Researcher: Which surface of the target, the molybdopterin synthase sulfur carrier subunit from a Hyphomonadaceae bacterium, does our 75-residue minibinder cover?

The target sequence is: MAQFNVEIELYGAFRDFQQSGNIMLRLPIGANLAAIKAEFIAALKSHDPEFDSEALVEVSAFADDCTILGANYSLAGDAKLAILPPVNGG

The starting binder is: MKRLDAFSSEEWLQEVVAILVRQALKNAKNDDDFEQKIRDAFSKLDGQFPFISDEDRKEFEAMIEEIVEEYRASQ

Structure prediction before any mutation:
């Protein structure tokens, strides 16, 4: 099964993790947003074991060069995505 | 204390606008399409978040009008 690099640009409150650079994920062909979110959460916990804002990731939007990603997104190659949390995350 | 609750709505709007402008700059065919792409993308984003306040929507509109005016002047 093909694996792709997914680079996550950090926006809003997620900028707190920016000292490690953008977050790099490995995901298989056909990965949906749920899979991307799960892998992103795992990566954040790797950088900060006390990370406890999984719910914020679940409600965040993802964007690529073209559009705001929707529920029908399916990973088909290497991607660079921005994660944007809702306004006023606290 | 984590910084997750320190992000202002003004900073949020600036980042949103930057993302939408980047998408429109890459994909727009003309001035009218540039504006339409930004507005369509904001509508998609608005539909995914719990809510965007009327105050935030007014600020978005003011920012986009200024950006679109500058874009048209540069064409």
């Amino acid at each position: 099964m093909a694996q792709f690099n997914v680079e996550i640009e950090l926006y809003g409150a997620f900028r707190d993790f920016q000292q490690s650079g953008n977050i790099m994920l490995r995901l298989p062909i056909g990965a949906n947003l749920a899979a991307i979110k799960a892998e992103f959460i795992a990566a954040l916990k790797s950088h900060d074991p006390e990370f406890d804002s999984e719910a914020l990731v679940e409600v965040s939007a993802f964007a690529d060069d073209c559009t705001i990603l929707g529920a029908n997104y399916s990973l088909a190659g290497d991607a660079k995505l921005a994660i944007l949390p809702p306004v006023n995350g606290g | 204390m984590k910084r997750l609750d320190a992000f202002s709505s003004e900073e949020w709007l600036q980042e949103v606008v930057a993302i939408l402008v980047r998408q429109a700059l890459k994909n727009a065919k003309n001035d009218d399409d540039f504006e339409q792409k930004i507005r369509d993308a904001f509508s998609k984003l608005d539909g995914q978040f719990p809510f965007i306040s009327d105050e935030d929507r007014k600020e978005f509109e003011a920012m986009i009008e200024e950006i679109v005016e500058e874009y048209r002047a540069s064409q």

Modeller: It covers a strand face around target Leu84, the tail beyond it, and the loops containing Tyr11 and Asp64 to Leu69. The binder meets this surface mainly with its first two helices and neighboring loops. Both the structures and the verdicts on whether binding improves, weakens or holds come from computation, not measurement.

Researcher: What does the binder substitution Ser9Ala do?

Modeller: It is computed to be strongly unfavorable. Ser9, in helix 1, only grazes target Val87, yet with alanine no reliable complex is predicted. So light a contact does not explain the loss, though the hydroxyl may help organize the binder locally.

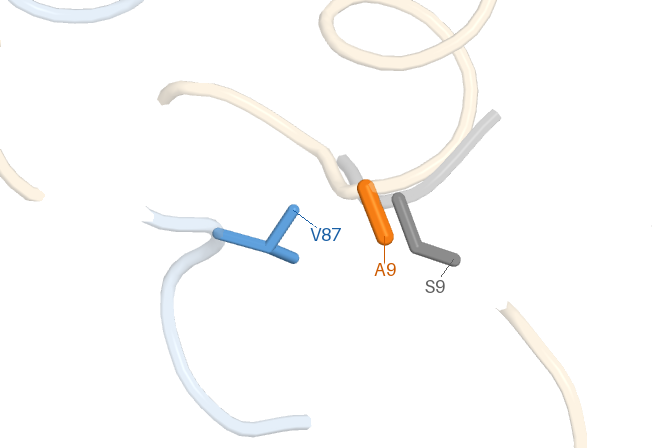
Binder Ser9Ala beside target Val87, with the old side chain gray, the new one orange and target residues blue. The close-ups each come from a single predicted structure, whose polar contacts are dashed; the text follows the consensus of the predictions, so the two can differ.

Researcher: What about Asp40Arg, in helix 2?

Modeller: That is computed to be highly unfavorable. Asp40 has no lasting contact with the target, but the arginine variant cannot be placed with confidence. The contacts offer no reason; reversing the charge might disturb the binder's own helices.

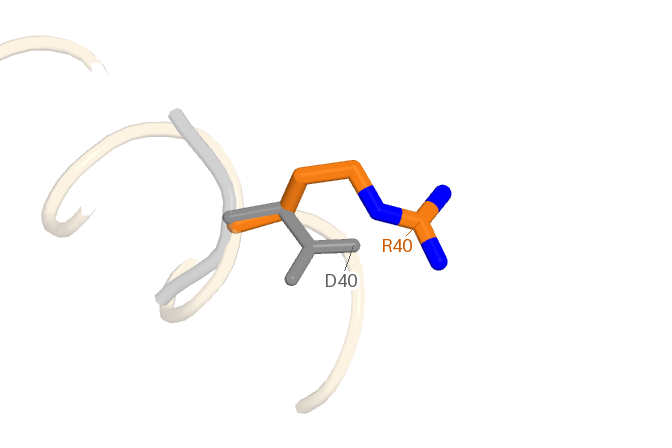
Binder Asp40Arg laid onto the earlier pose, with no target residue close enough to draw.

Researcher: How does Arg3His fare, in the N-terminal loop?

Modeller: The substitution is computed to be neutral. Arginine brushes target Asp16, and histidine brushes target Asp52 instead. Neither appears to contribute much, and Arg3 stays.

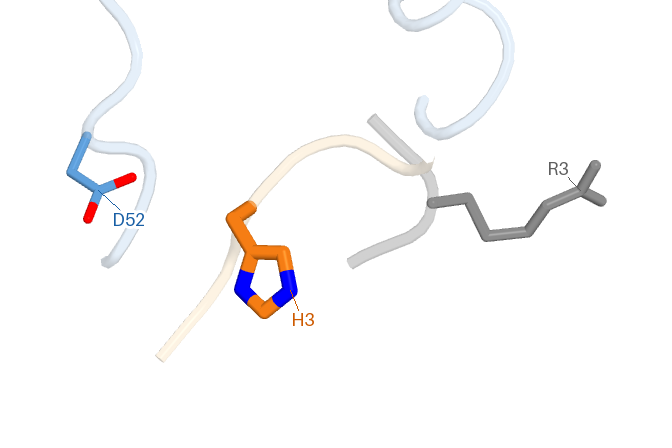
Binder Arg3His near target Asp52, with the old binder laid onto the new pose.

Researcher: And Glu15Val, in helix 1?

Modeller: Valine is computed to be very unfavorable. Glu15 packs against target Tyr11, hydrogen bonds to the Gly12 backbone and forms a salt bridge with Arg15. Valine can make neither polar interaction with its side chain, which probably explains why the predicted binding mode becomes uncertain.

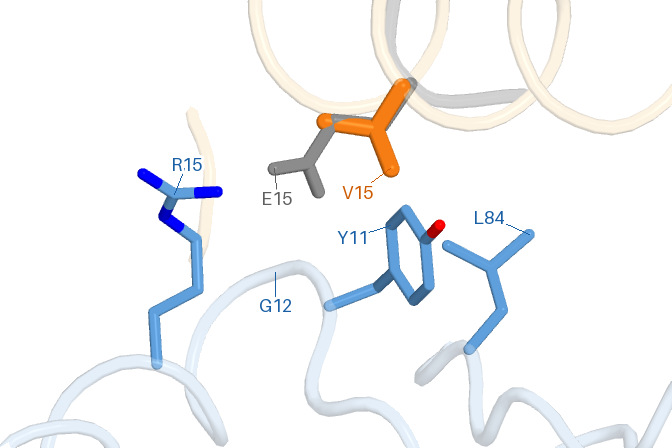
Binder Glu15Val laid onto the earlier pose, with target Tyr11, Gly12, Arg15 and Leu84.

Researcher: What happens with Leu20Gly, further along that helix?

Modeller: It is computed to be sharply unfavorable. Leu20 makes only glancing contact with target Ile68, but the glycine variant has no dependable placement. Glycine removes hydrophobic bulk and tends to destabilize helices, so the cost may lie within the binder.

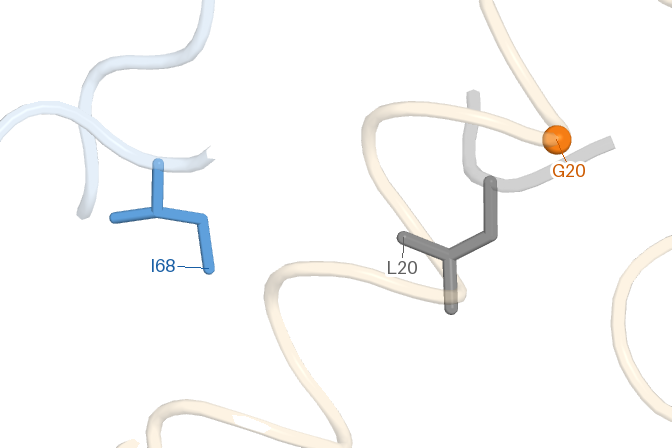
Binder Leu20Gly beside target Ile68.

Researcher: How does Gln23Arg compare, also in helix 1?

Modeller: Arginine is computed to be strongly unfavorable. Gln23 lies against target Asp65, Cys66 and Thr67 and hydrogen bonds to the backbone of Asp64 and Thr67. With arginine, no convincing complex emerges. A positive charge might seem suited to this acidic loop, but an amide can both donate and accept hydrogen bonds, whereas the longer arginine side chain only donates.

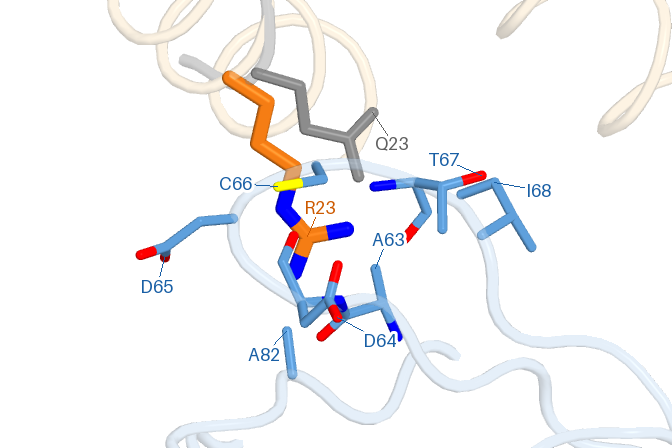
Binder Gln23Arg laid onto the earlier pose, with target Ala63 to Ile68 and Ala82.

Researcher: What does Asp56Glu do in helix 3?

Modeller: This trial is computed to be heavily unfavorable. Asp56 scarcely reaches target Val87, and glutamate keeps the charge while adding just one methylene, yet the model loses confidence in the complex. The contacts leave this unexplained.

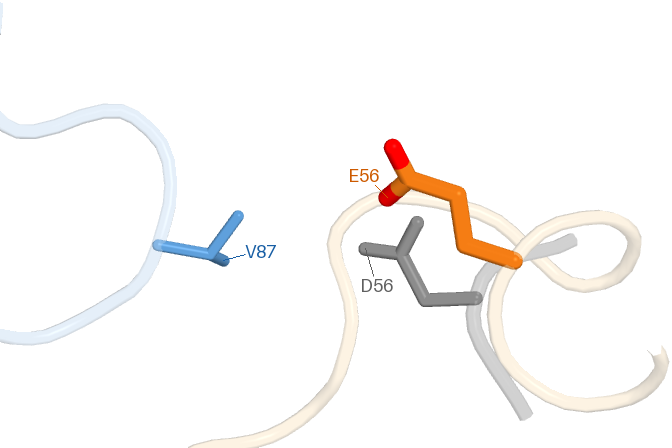
Binder Asp56Glu laid onto the earlier pose, near target Val87.

Researcher: Back at binder position 15, what about Glu15Gly?

Modeller: Glycine is computed to be very unfavorable, and no trustworthy arrangement is found. It removes the side chain that engages target Tyr11, Gly12 and Arg15. Valine and glycine differ greatly in shape, so the missing carboxylate is a likely common cause. The starting design is still the running best.

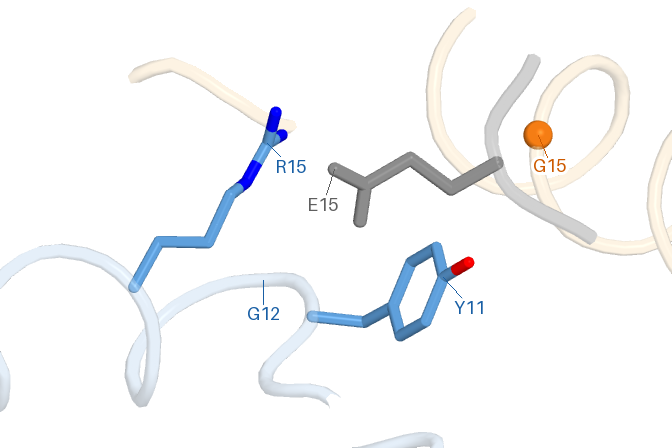
Binder Glu15Gly with target Tyr11, Gly12 and Arg15.

Researcher: And Glu15Asp?

Modeller: Aspartate is computed to be favorable, and it enters the running best. It preserves the packing on target Tyr11, the hydrogen bond to the Gly12 backbone and the salt bridge with Arg15. Elsewhere, binder Trp12 gains contact with target Leu84, and binder Ile19 with target Ala82. The shorter acid may let helix 1 settle closer while keeping the charge pair.

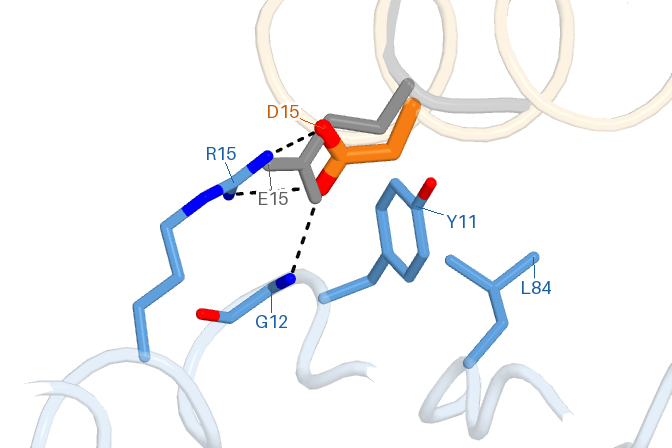
Binder Glu15Asp with target Tyr11, Gly12, Arg15 and Leu84.

Researcher: What comes of Lys2Tyr, in the N-terminal loop?

Modeller: Its effect is computed to be neutral. Lysine rests on target Asp16, while tyrosine packs against target Phe17 and Asp48 and hydrogen bonds to the latter. New contacts on a probably mobile terminus may merely replace what is lost. Lys2 is retained.

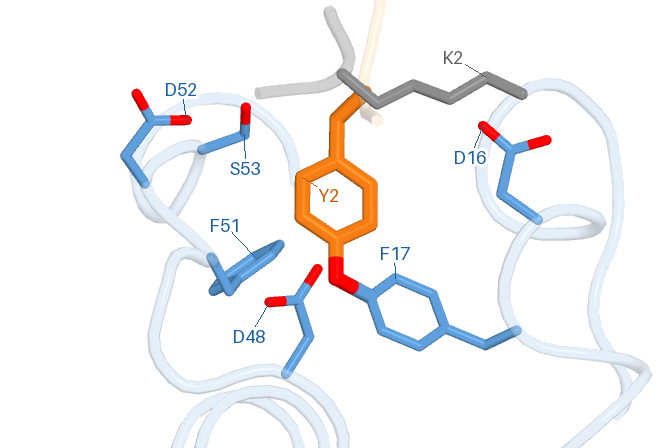
Binder Lys2Tyr with target Asp16, Phe17, Asp48 and Phe51 to Ser53.

Researcher: How does Gln23Tyr turn out?

Modeller: It is computed to be strongly unfavorable. Tyrosine still lies on target Asp65 and Cys66, but trades the backbone hydrogen bonds with Asp64 and Thr67 for one with Cys66. Binder Phe49 also loses target Leu84 and Pro85, while binder Phe51 picks up Pro86, suggesting that the binder shifts. Taken with the arginine result, this loop seems to suit glutamine's size and bonding pattern.

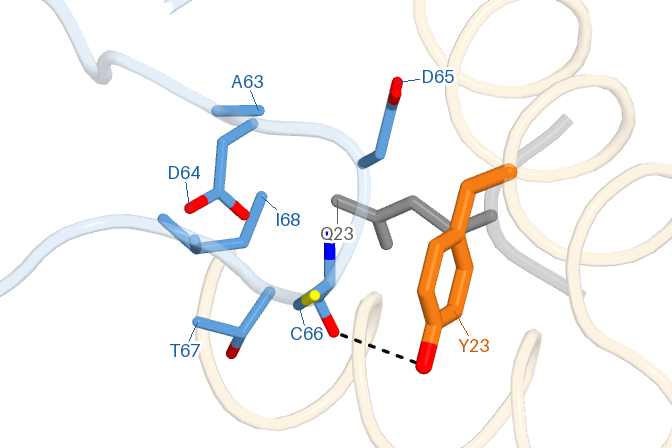
Binder Gln23Tyr with target Ala63 to Ile68.

Researcher: What about Phe7Tyr, in the loop before helix 1?

Modeller: That substitution is computed to be favorable and joins Asp15 in the running best. Phenylalanine packs only on target Gly12. Tyrosine keeps that contact, hydrogen bonds to the Gly12 backbone and also packs on target Leu84 and Pro85, while its own backbone bonds with that of Asn88 and Gly90. Binder Asp15 gives up its hydrogen bond to Gly12, and binder Ile19 its contact with target Ala82. The added hydroxyl plausibly anchors the ring where the loop can also hold the target's tail.

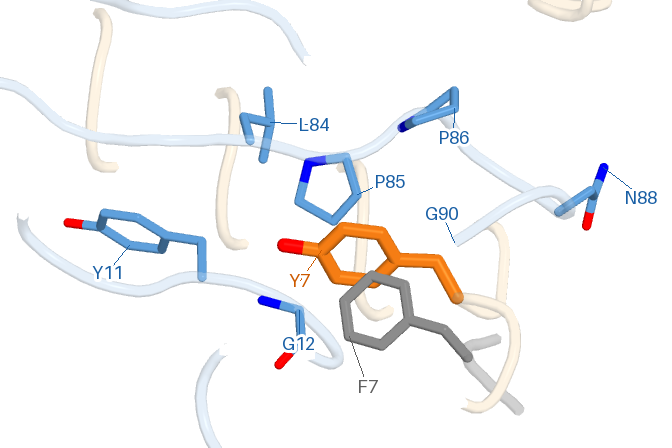
Binder Phe7Tyr with target Tyr11, Gly12, Leu84 to Pro86, Asn88 and Gly90.

Researcher: And Met1Tyr, at the N-terminus?

Modeller: Tyrosine here is computed to be neutral. Neither side chain holds a steady contact with the target in this comparison, so the ring seems to have little to add. Met1 remains.

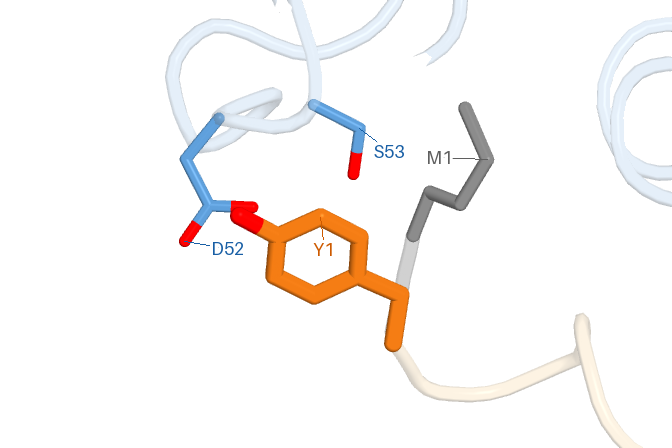
Binder Met1Tyr near target Asp52 and Ser53, with the old binder laid onto the new pose.

Researcher: What does Leu20Phe do?

Modeller: Phenylalanine is computed to be highly unfavorable. Leucine's slight touch on target Ile68 gives way to a complex that cannot be modelled reliably. Since both removing the side chain and enlarging it are costly, Leu20 may fill a space of fixed size that supports the binder's fold.

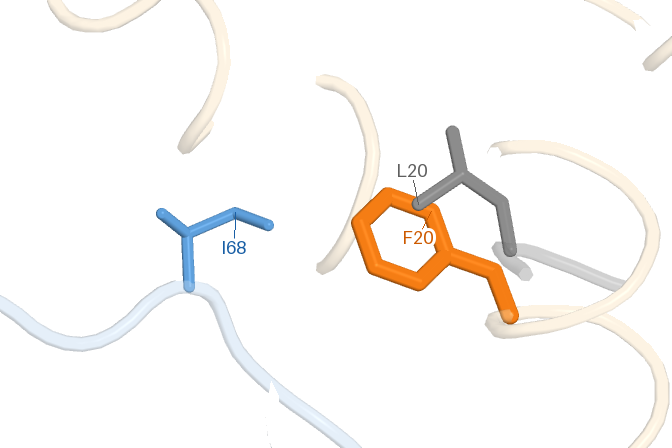
Binder Leu20Phe beside target Ile68.

Researcher: How about Ser9Thr?

Modeller: It is computed to be unfavorable, though less so than alanine was on the starting design. Serine skims target Val87 and Asn88, and threonine only Val87. These contacts explain little, but the two trials fit a preference for a small, unbranched side chain with a hydroxyl. Ser9 stays.

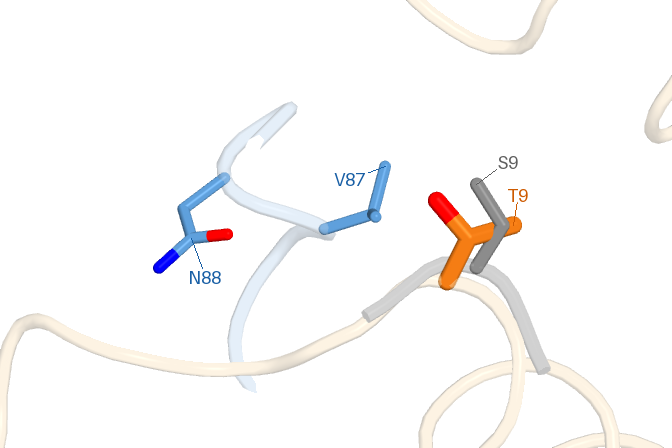
Binder Ser9Thr beside target Val87 and Asn88.

Researcher: What is the outcome of Phe49Leu, in the loop after helix 2?

Modeller: Leucine is computed to be favorable, so the running best now carries it along with Tyr7 and Asp15. Phenylalanine packs on target Ser60, Ala61, Leu84, Pro85 and Pro86. Leucine keeps Ser60, Ala61 and Pro86, and the neighboring binder Pro50 now meets Pro86 too. The smaller hydrophobic side chain may let the loop sit more comfortably, even though it touches less of the target itself.

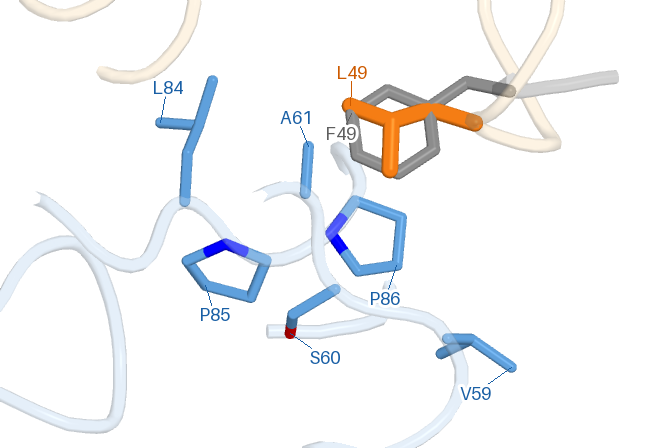
Binder Phe49Leu with target Val59 to Ala61 and Leu84 to Pro86.

Researcher: And Glu59Arg, in helix 3?

Modeller: The charge reversal is computed to be neutral and is not carried forward. Neither residue engages the target consistently. That is also true of binder Asp40, so distance from the target alone does not tell us whether a position tolerates change.

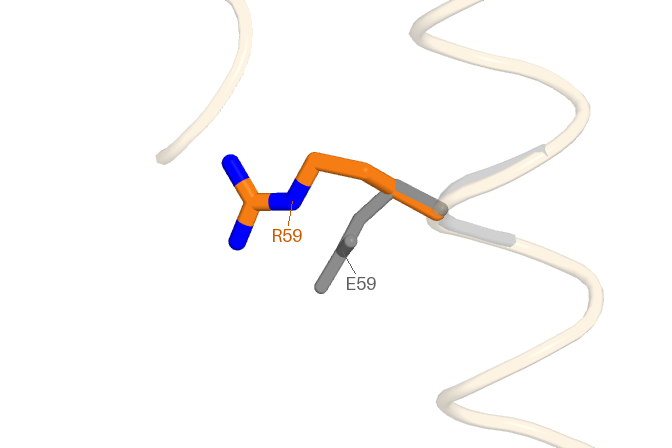
Binder Glu59Arg, with no target residue close enough to draw.

Researcher: What happens with Arg22Lys, in helix 1?

Modeller: Lysine is computed to be about neutral. Arginine forms a salt bridge with target Glu9, whereas lysine lacks that bridge and sits near the like charge of target Lys80. The contacts would suggest a penalty, so this bridge may contribute little. The running best keeps Arg22.

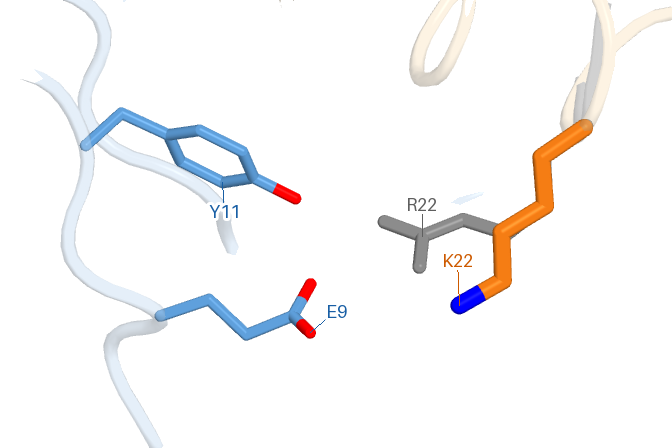
Binder Arg22Lys with target Glu9 and Tyr11.

Researcher: Which design is best overall?

Modeller: The one combining Phe7Tyr, Glu15Asp and Phe49Leu. Together they are computed to be strongly favorable relative to the start, and the interface is predicted with confidence.

Its sequence is: MKRLDAYSSEEWLQDVVAILVRQALKNAKNDDDFEQKIRDAFSKLDGQLPFISDEDRKEFEAMIEEIVEEYRASQ

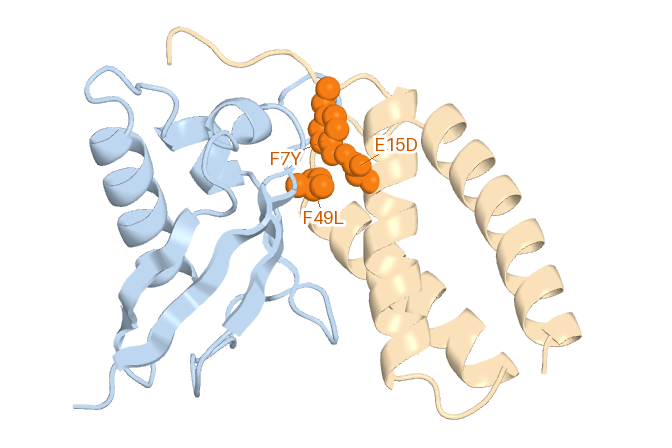
The final complex, with the target pale blue, the binder pale orange and the side chains that differ from the start as orange spheres.

Researcher: What does this target want from a binder?

Modeller: The predictions favor a hydrophobic center with closely fitted polar groups around it. Binder Trp12, Val16 and Leu45 cover target Leu84, and binder Ile19 lies on target Tyr11, although none of these is varied here. At binder position 49, leucine is preferred to phenylalanine against target Ser60, Ala61 and Pro86.

Around that center, they favor tyrosine at binder position 7 to link target Gly12 with the tail, an acid at 15, preferably aspartate, to pair with target Arg15, and glutamine at 23 to bond with the backbone of target Asp64 and Thr67. Binder Lys26, Asn27, Lys44 and Gln48 add untested polar contacts along that same target loop.

The predictions argue against removing the acid at binder position 15, putting larger residues at 23, or resizing Leu20. They also favor keeping binder Ser9, Asp40 and Asp56 despite their sparse or absent target contacts. Binder positions 1, 2, 3, 22 and 59 tolerate the substitutions tried, with no predicted gain in binding.